# Nanobody mutations against a Caulobacter DUF5076 domain-containing protein

Target, the Caulobacter DUF5076 domain-containing protein: MKEQPIPDAAERDPAAMELARIWVAEHGLHCALRIGAYDETPIDEARAWGMMLADLLRHLGRGLSDYYRRDPVEVVDVLLEAIRDELATPSSPVEGGLVRTREDDQDLAHPKAH

Starting nanobody, numbered sequentially along the chain: QVQLQESGGGLVQAGGSLRLSCAGSGRMSDIHFMAWFRQAPGKEREFVSSIAWYGSGTVYRDSVKGRFTIARDNAANAVYLQMNSLKPEDTAVYYCAAINIYTRKMYWGQGTQVTVSS

The two are predicted to dock like this:
Amino acid sequence: MKEQPIPDAAERDPAAMELARIWVAEHGLHCALRIGAYDETPIDEARAWGMMLADLLRHLGRGLSDYYRRDPVEVVDVLLEAIRDELATPSSPVEGGLVRTREDDQDLAHPKAH
Amino acid sequence: QVQLQESGGGLVQAGGSLRLSCAGSGRMSDIHFMAWFRQAPGKEREFVSSIAWYGSGTVYRDSVKGRFTIARDNAANAVYLQMNSLKPEDTAVYYCAAINIYTRKMYWGQGTQVTVSS
Repeated sequence: MKEQPIPDAAERDPAAMELARIWVAEHGLHCALRIGAYDETPIDEARAWGMMLADLLRHLGRGLSDYYRRDPVEVVDVLLEAIRDELATPSSPVEGGLVRTREDDQDLAHPKAH
Repeated sequence: QVQLQESGGGLVQAGGSLRLSCAGSGRMSDIHFMAWFRQAPGKEREFVSSIAWYGSGTVYRDSVKGRFTIARDNAANAVYLQMNSLKPEDTAVYYCAAINIYTRKMYWGQGTQVTVSS
């Protein structure tokens, strides 16, 4: 089994919700994303994702800085620059199967306005 | 856990200005966005503007861009809406909201009435 373990906090919290599965497979990045978790709220899901991704980036920066014994500020700066460069000039084209999949217990949900 | 209280509503002539205030109390450290919504009689509540509680992001409904300005004062646990060039279409009860993106919880104030006469 190649899955990462469920974090302890998610095991403890009965309201925990998995937001994404991110896999390297078939020479690419493949994602199953939970879209529409904010449908019953007036919260802008894109802005919520932006903040959650920033938290993920900080977790990644801490993990990399600990593993490689580097300055965490430097690591986060490297990460941000790489993200900015890749979004501005993607190294590969976006394909229809790359980004989206359906949610487990619901019909496909479409986010409201951004 | 978070309580919000709006103030500053009232009656104003078209073209006039009002400044709404929203005072927050409780666990404001858990909040990611503060926002203003409004509801006219017989209509659904609609988004007006939001501001990141930390950082600098602001968003405005298209119909209020350039006329309304959202601002915050974290030391006072407050958010404000400066409303200029008011139109009769802006007549509504205005609600302050606080948002936690992880719990998807929204906390609402009681609302303040804004009435713009022609």

All structures and binding changes here were predicted computationally, not measured in the lab.

## CDR3 and its partners in CDR2

The opening round made Arg104Met in the nanobody. Arg104 lay against target Met17, Ala37 and Tyr38 and hydrogen-bonded to the Ala37 backbone. Carrying this mutation, the binder was impaired in predicted binding relative to the starting design, which remained the template. No reliable pose emerged, but methionine cannot donate a side-chain hydrogen bond, which may explain the loss.

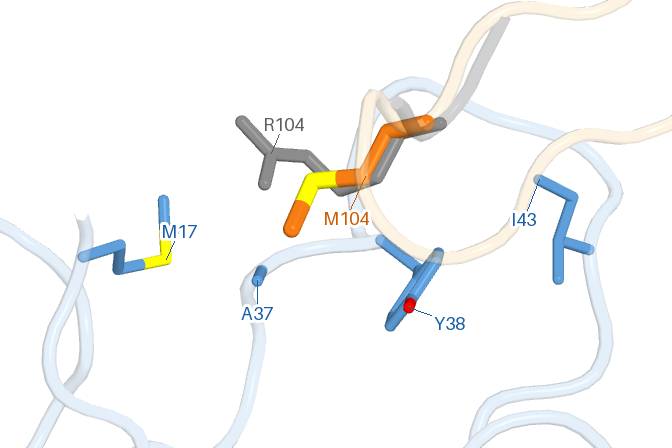
Arg104Met near target Met17, Ala37 and Tyr38, with the old side chain gray, the new one orange and target residues blue. In every panel, a dashed line is a polar contact in that particular model; a bond that most other predictions lack is treated as absent in the text.

Ile101Val shortened a residue that touched target Ala48 and Met51 and made a backbone hydrogen bond to Tyr38. Computed binding strength seemed level with the template, so Ile101 stayed. Valine lost only the Met51 contact, which apparently contributed little.

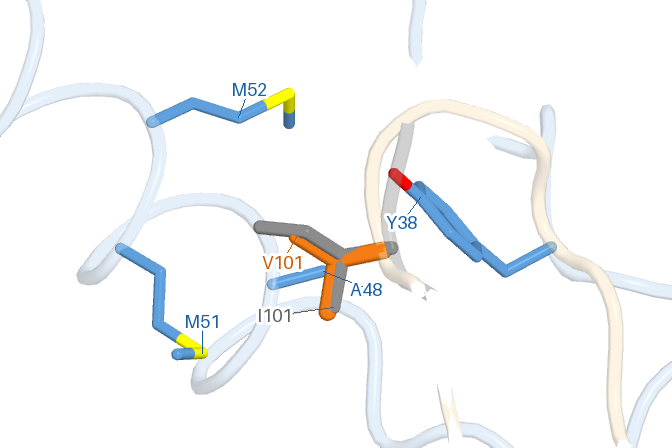
Ile101Val beside target Tyr38, Ala48 and Met51.

Next came Ala52Phe/Gly57Ser/Ile99Phe. Ala52 and Gly57 only grazed target Arg47, while Ile99 rested on Ile43. Under these mutations, predicted affinity went up, and the variant became the template. Phe52 met target Arg47 and Met51, Ser57 hydrogen-bonded to Arg47 through backbone and side chain, and Phe99 spread over Tyr38, Thr41 and Ile43. This round alone could not apportion the credit.

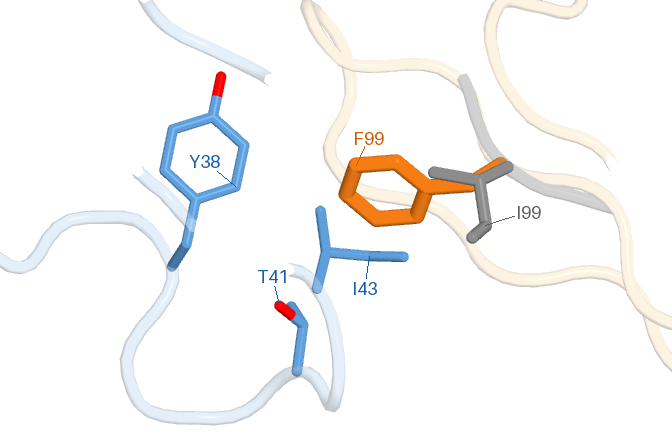
Ile99Phe with target Tyr38, Thr41 and Ile43.

Tyr102Ala removed a ring that leaned on target Met52 and a hydroxyl that bonded to Asp55. The binder was severely impaired in modelled binding, and the template was kept. The variant could not be placed with confidence; presumably alanine was too small to replace either interaction.

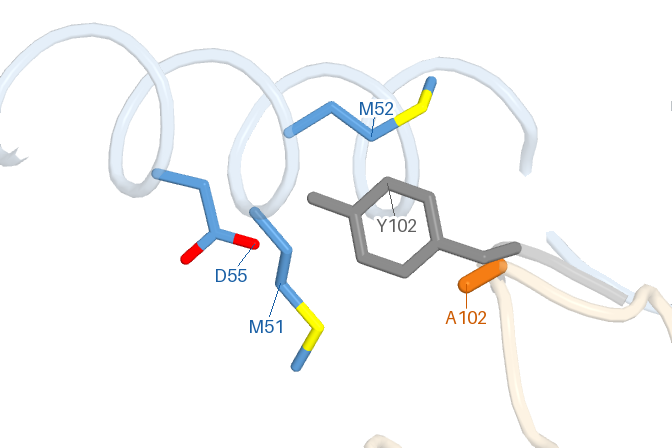
Tyr102Ala, overlaid on the earlier pose, near target Met51, Met52 and Asp55.

## The Arg47 helix and the neighboring loop

Phe52Ala took away the binder's ring beside target Arg47 and Met51. Predicted binding strength seemed level with the template, which retained Phe52. Alanine scarcely reached either residue, so the ring appeared dispensable in this background.

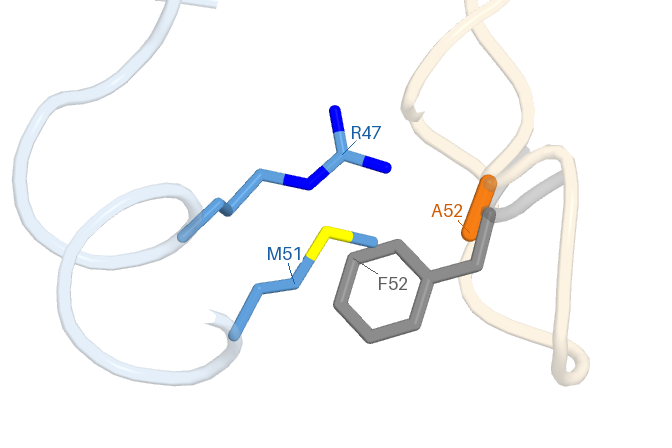
Phe52Ala beside target Arg47 and Met51.

Phe33Glu replaced a CDR1 ring that contacted target Ile43, Arg47, Ala48 and Met51. Computed affinity went up, and Glu33 entered the template. Glutamate formed a salt bridge with Arg47, while the ring's packing and a hydrogen bond from binder Ser50 to Arg47 disappeared. Pairing the arginine's positive charge was probably worth more than broad nonpolar coverage.

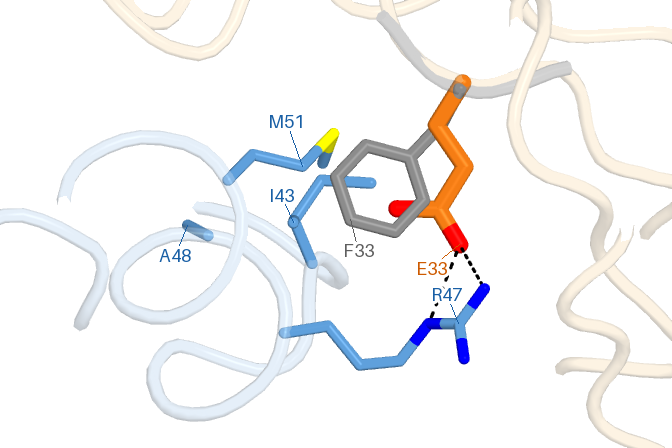
Phe33Glu among target Ile43, Arg47, Ala48 and Met51.

Phe99Ile reverted the residue covering target Tyr38, Thr41 and Ile43. Carrying it, the binder was essentially unchanged in predicted binding, and Phe99 stayed. Isoleucine touched only Ile43, suggesting that the ring's extra reach added little. With both phenylalanines individually dispensable, Ser57 became the likeliest source of the earlier triple mutant's gain, although it was never tested alone.

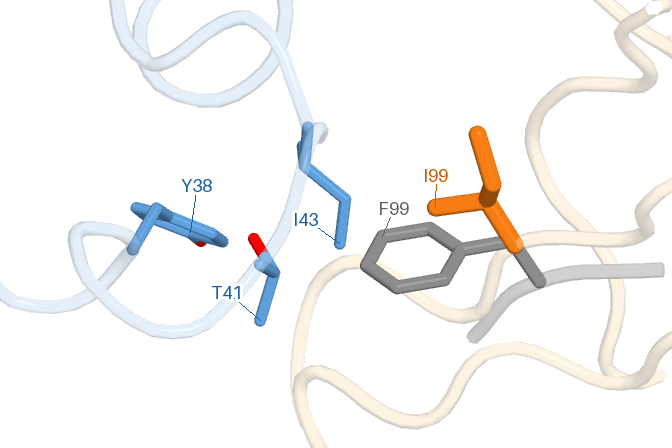
Phe99Ile with target Tyr38, Thr41 and Ile43.

Phe52Leu returned to the binder's ring against target Arg47 and Met51. Modelled binding strength seemed lower than for the template, so leucine was dropped. It still touched both residues, and the contacts did not explain the result. Since alanine had been tolerated, albeit before Glu33 arrived, lost bulk alone was an unconvincing reason.

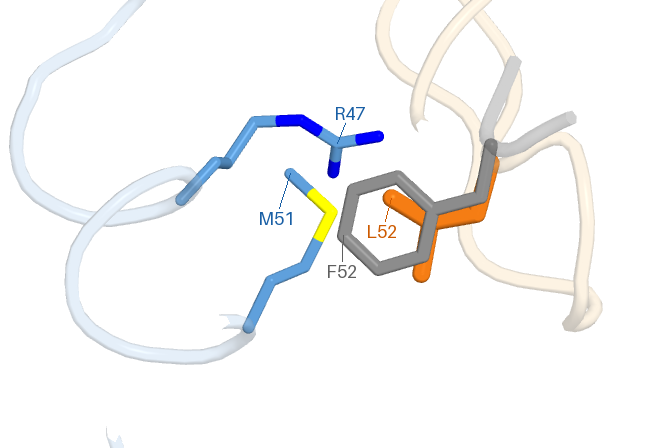
Phe52Leu beside target Arg47 and Met51.

Met106Tyr altered a CDR3 residue lying on target Pro42 and Ile43. Under this mutation, predicted affinity went up, and Tyr106 joined the template. Tyrosine rested against Thr41 and Pro42 and hydrogen-bonded to the Glu40 backbone, while binder Phe99 traded its Tyr38 contact for Pro42. A flat ring with a polar tip likely suited this loop, which offered both a proline surface and an accessible backbone.

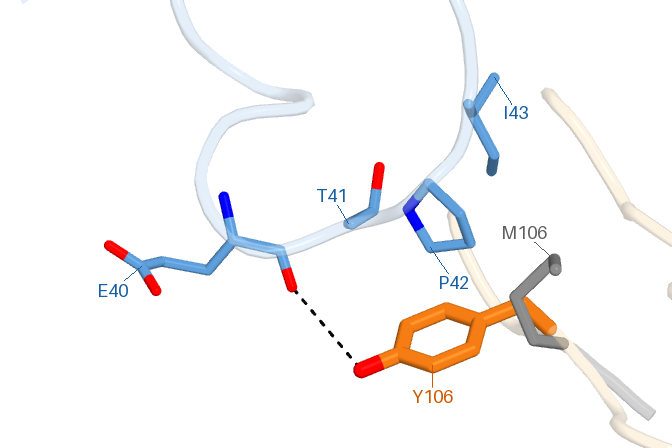
Met106Tyr along target Glu40, Thr41, Pro42 and Ile43.

## CDR1 and CDR2

His32Tyr/Ile51Leu/Phe52Leu changed three binder residues: His32 touched target Met51, Ile51 brushed Arg47, and Phe52 contacted both. The binder was greatly impaired in computed binding, and the template stood. The pose shifted, with Tyr32 reaching target Ile43, Arg47, Ala48, Met51 and the Asp44 backbone, Leu51 making no lasting contact, and Leu52 keeping only Arg47. The Glu33 salt bridge and Ser57 backbone bond were lost, and binder Asp30 approached the like-charged target Asp55. These costs plausibly outweighed the new contacts, though no single mutation could be blamed for the shift.

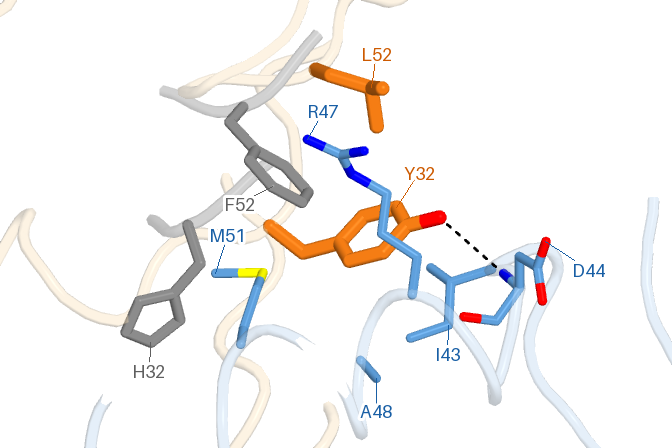
His32Tyr and Phe52Leu near target Ile43, Asp44, Arg47, Ala48 and Met51.

Asp30Glu lengthened a binder side chain with no stable target contact in the template. Predicted binding strength seemed about level, and Asp30 was retained. Glutamate found no partner either, consistent with a position outside the interface.

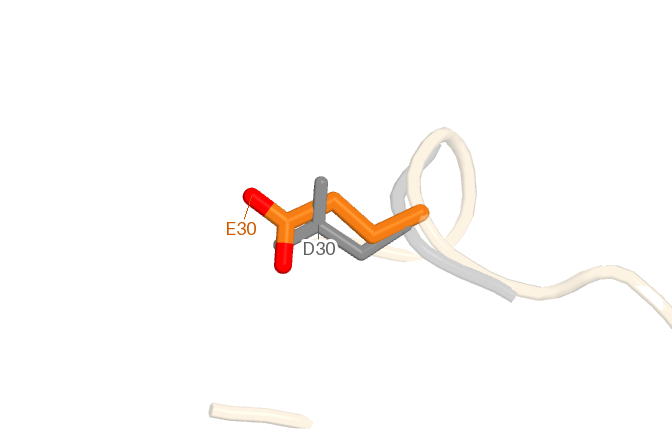
Asp30Glu, with no target residue close enough to draw.

Ser56Asp added a charge at a CDR2 position that also lacked a consistent contact. Expected affinity held steady, leaving the template as it was. Aspartate likewise stayed clear of the target, so its charge probably had nothing to pair with.

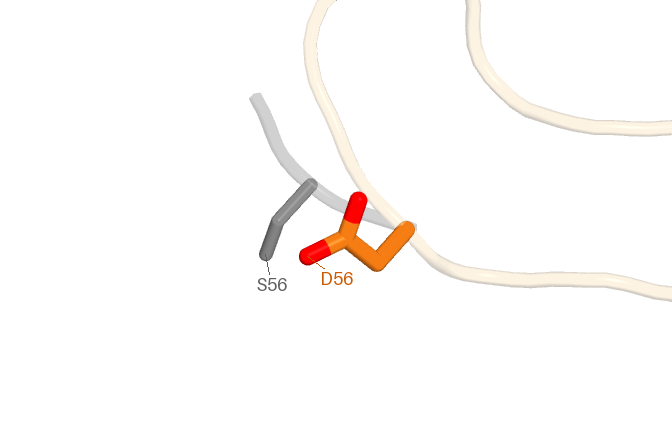
Ser56Asp, with no target residue within the close-up.

## CDR2 and CDR3 across helix and loop

Before Ser57Glu/Phe99Ile/Tyr106Phe, Ser57 hydrogen-bonded to target Arg47, Phe99 covered Pro42 and Ile43, and Tyr106 engaged Glu40, Thr41 and Pro42. Carrying the trio, the binder was strongly impaired in predicted binding, and none was adopted. Glu57 formed a salt bridge with Arg47, Ile99 kept only Ile43, and Phe106 touched Pro42 and Ile43. Binder Arg104 also lost target Met17, and binder Trp108 lost Pro42. Giving up the hydrogen bonds of Ser57 and Tyr106 may have cost more than another salt bridge could repay.

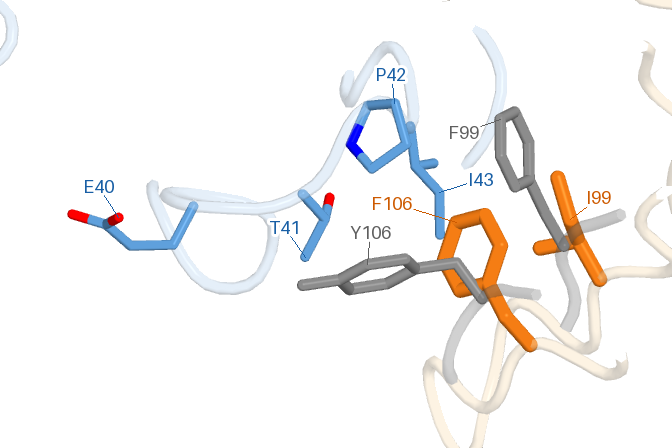
Tyr106Phe and Phe99Ile along target Glu40, Thr41, Pro42 and Ile43.

Ser57Glu/Thr58Gln/Ile101Tyr replaced the serine bonded to target Arg47, a threonine skimming that arginine, and the isoleucine contacting Tyr38, Ala48 and Met51. Computed binding strength seemed lower than for the template, which was kept. Glu57 hardly reached Arg47 this time, and Gln58 held no contact. Tyr101 preserved the isoleucine's contacts and added Ile43 and Arg47. Losing the serine's bonds was again a plausible cause, though not an isolated one.

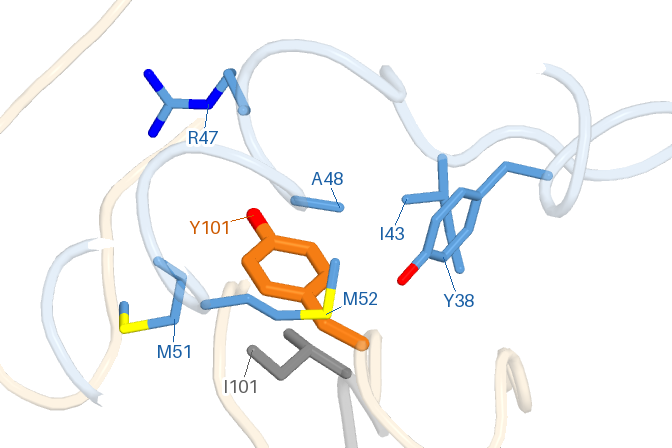
Ile101Tyr among target Tyr38, Ile43, Arg47, Ala48 and Met51.

Ile51Pro/Phe52Met/Tyr106Leu changed the binder's light touch on target Arg47, its ring beside Arg47 and Met51, and its tyrosine on the Glu40–Pro42 loop. Predicted affinity went down sharply, and the template stayed. Pro51 made a backbone hydrogen bond to Arg47, but the binder's Met52 had no persistent contact and Leu106 kept only Pro42. Binder Ser57 and Val59 both lost Arg47. Proline may have reshaped CDR2, while leucine had no hydroxyl to offer the Glu40 backbone.

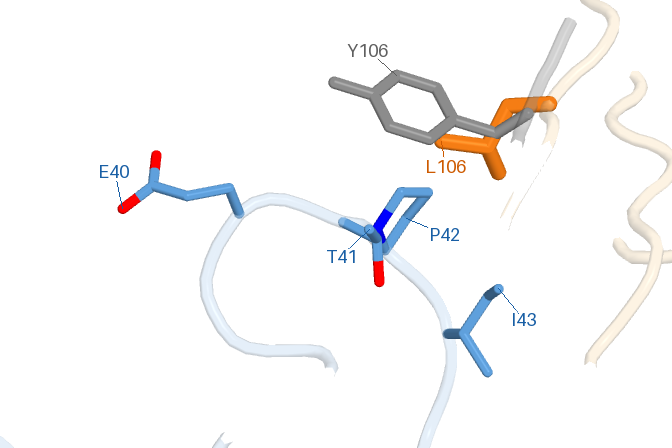
Tyr106Leu near target Glu40, Thr41, Pro42 and Ile43.

Phe52Leu/Tyr102Phe/Tyr106Phe replaced the ring by target Arg47 and Met51 and removed the hydroxyls bonded to Asp55 and the Glu40 backbone. The binder was impaired in modelled binding, and the variant was set aside. Both new phenylalanines kept their packing but lost the hydrogen bonds. Leu52 touched only target Met51, which binder His32 no longer reached. Because Phe52Leu was unfavorable alone, the hydroxyls' share remained uncertain.

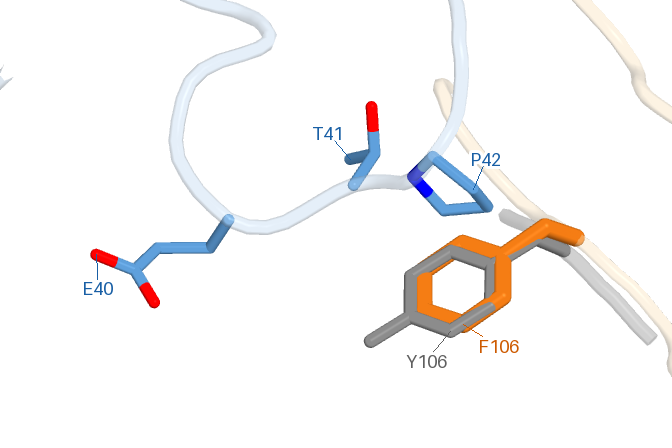
Tyr106Phe beside target Glu40, Thr41 and Pro42.

## The whole interface

The best design carried Phe33Glu/Ala52Phe/Gly57Ser/Ile99Phe/Met106Tyr. Its predicted binding was far better than the starting nanobody's, with moderate confidence in the modelled interface.

Its sequence: QVQLQESGGGLVQAGGSLRLSCAGSGRMSDIHEMAWFRQAPGKEREFVSSIFWYGSSTVYRDSVKGRFTIARDNAANAVYLQMNSLKPEDTAVYYCAAFNIYTRKYYWGQGTQVTVSS

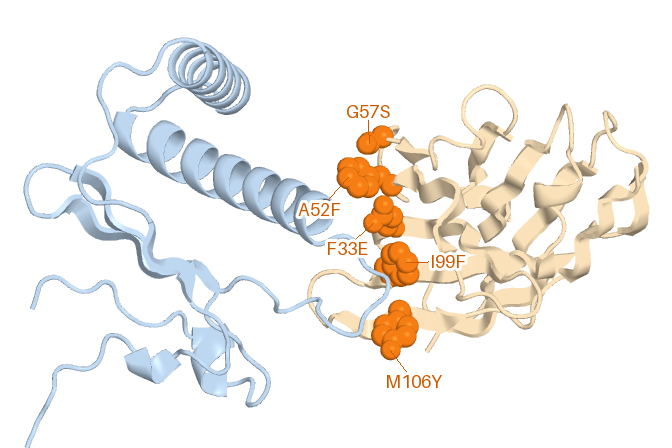
The final complex, with the target pale blue, the binder pale orange and side chains differing from the start as orange spheres.

The predictions favored surrounding target Arg47 with polar partners: an acidic side chain at binder position 33 and, less directly, a small hydrogen-bonding serine at 57. In CDR3, they favored tyrosine at 102 against target Met52 and Asp55, arginine at 104 against Met17, Ala37 and Tyr38, and tyrosine at 106 along the Glu40–Pro42 loop. Each of these three combined packing with a hydrogen bond. Binder positions 99 and 101 tolerated smaller hydrophobic residues, and the mutations at 30 and 56 made little difference.

The predictions argued against methionine at binder position 104, alanine at 102 and leucine at 52. They also disfavored combinations that disturbed Ser57's bonds to target Arg47 or removed the tyrosine hydroxyls, even when new contacts appeared elsewhere.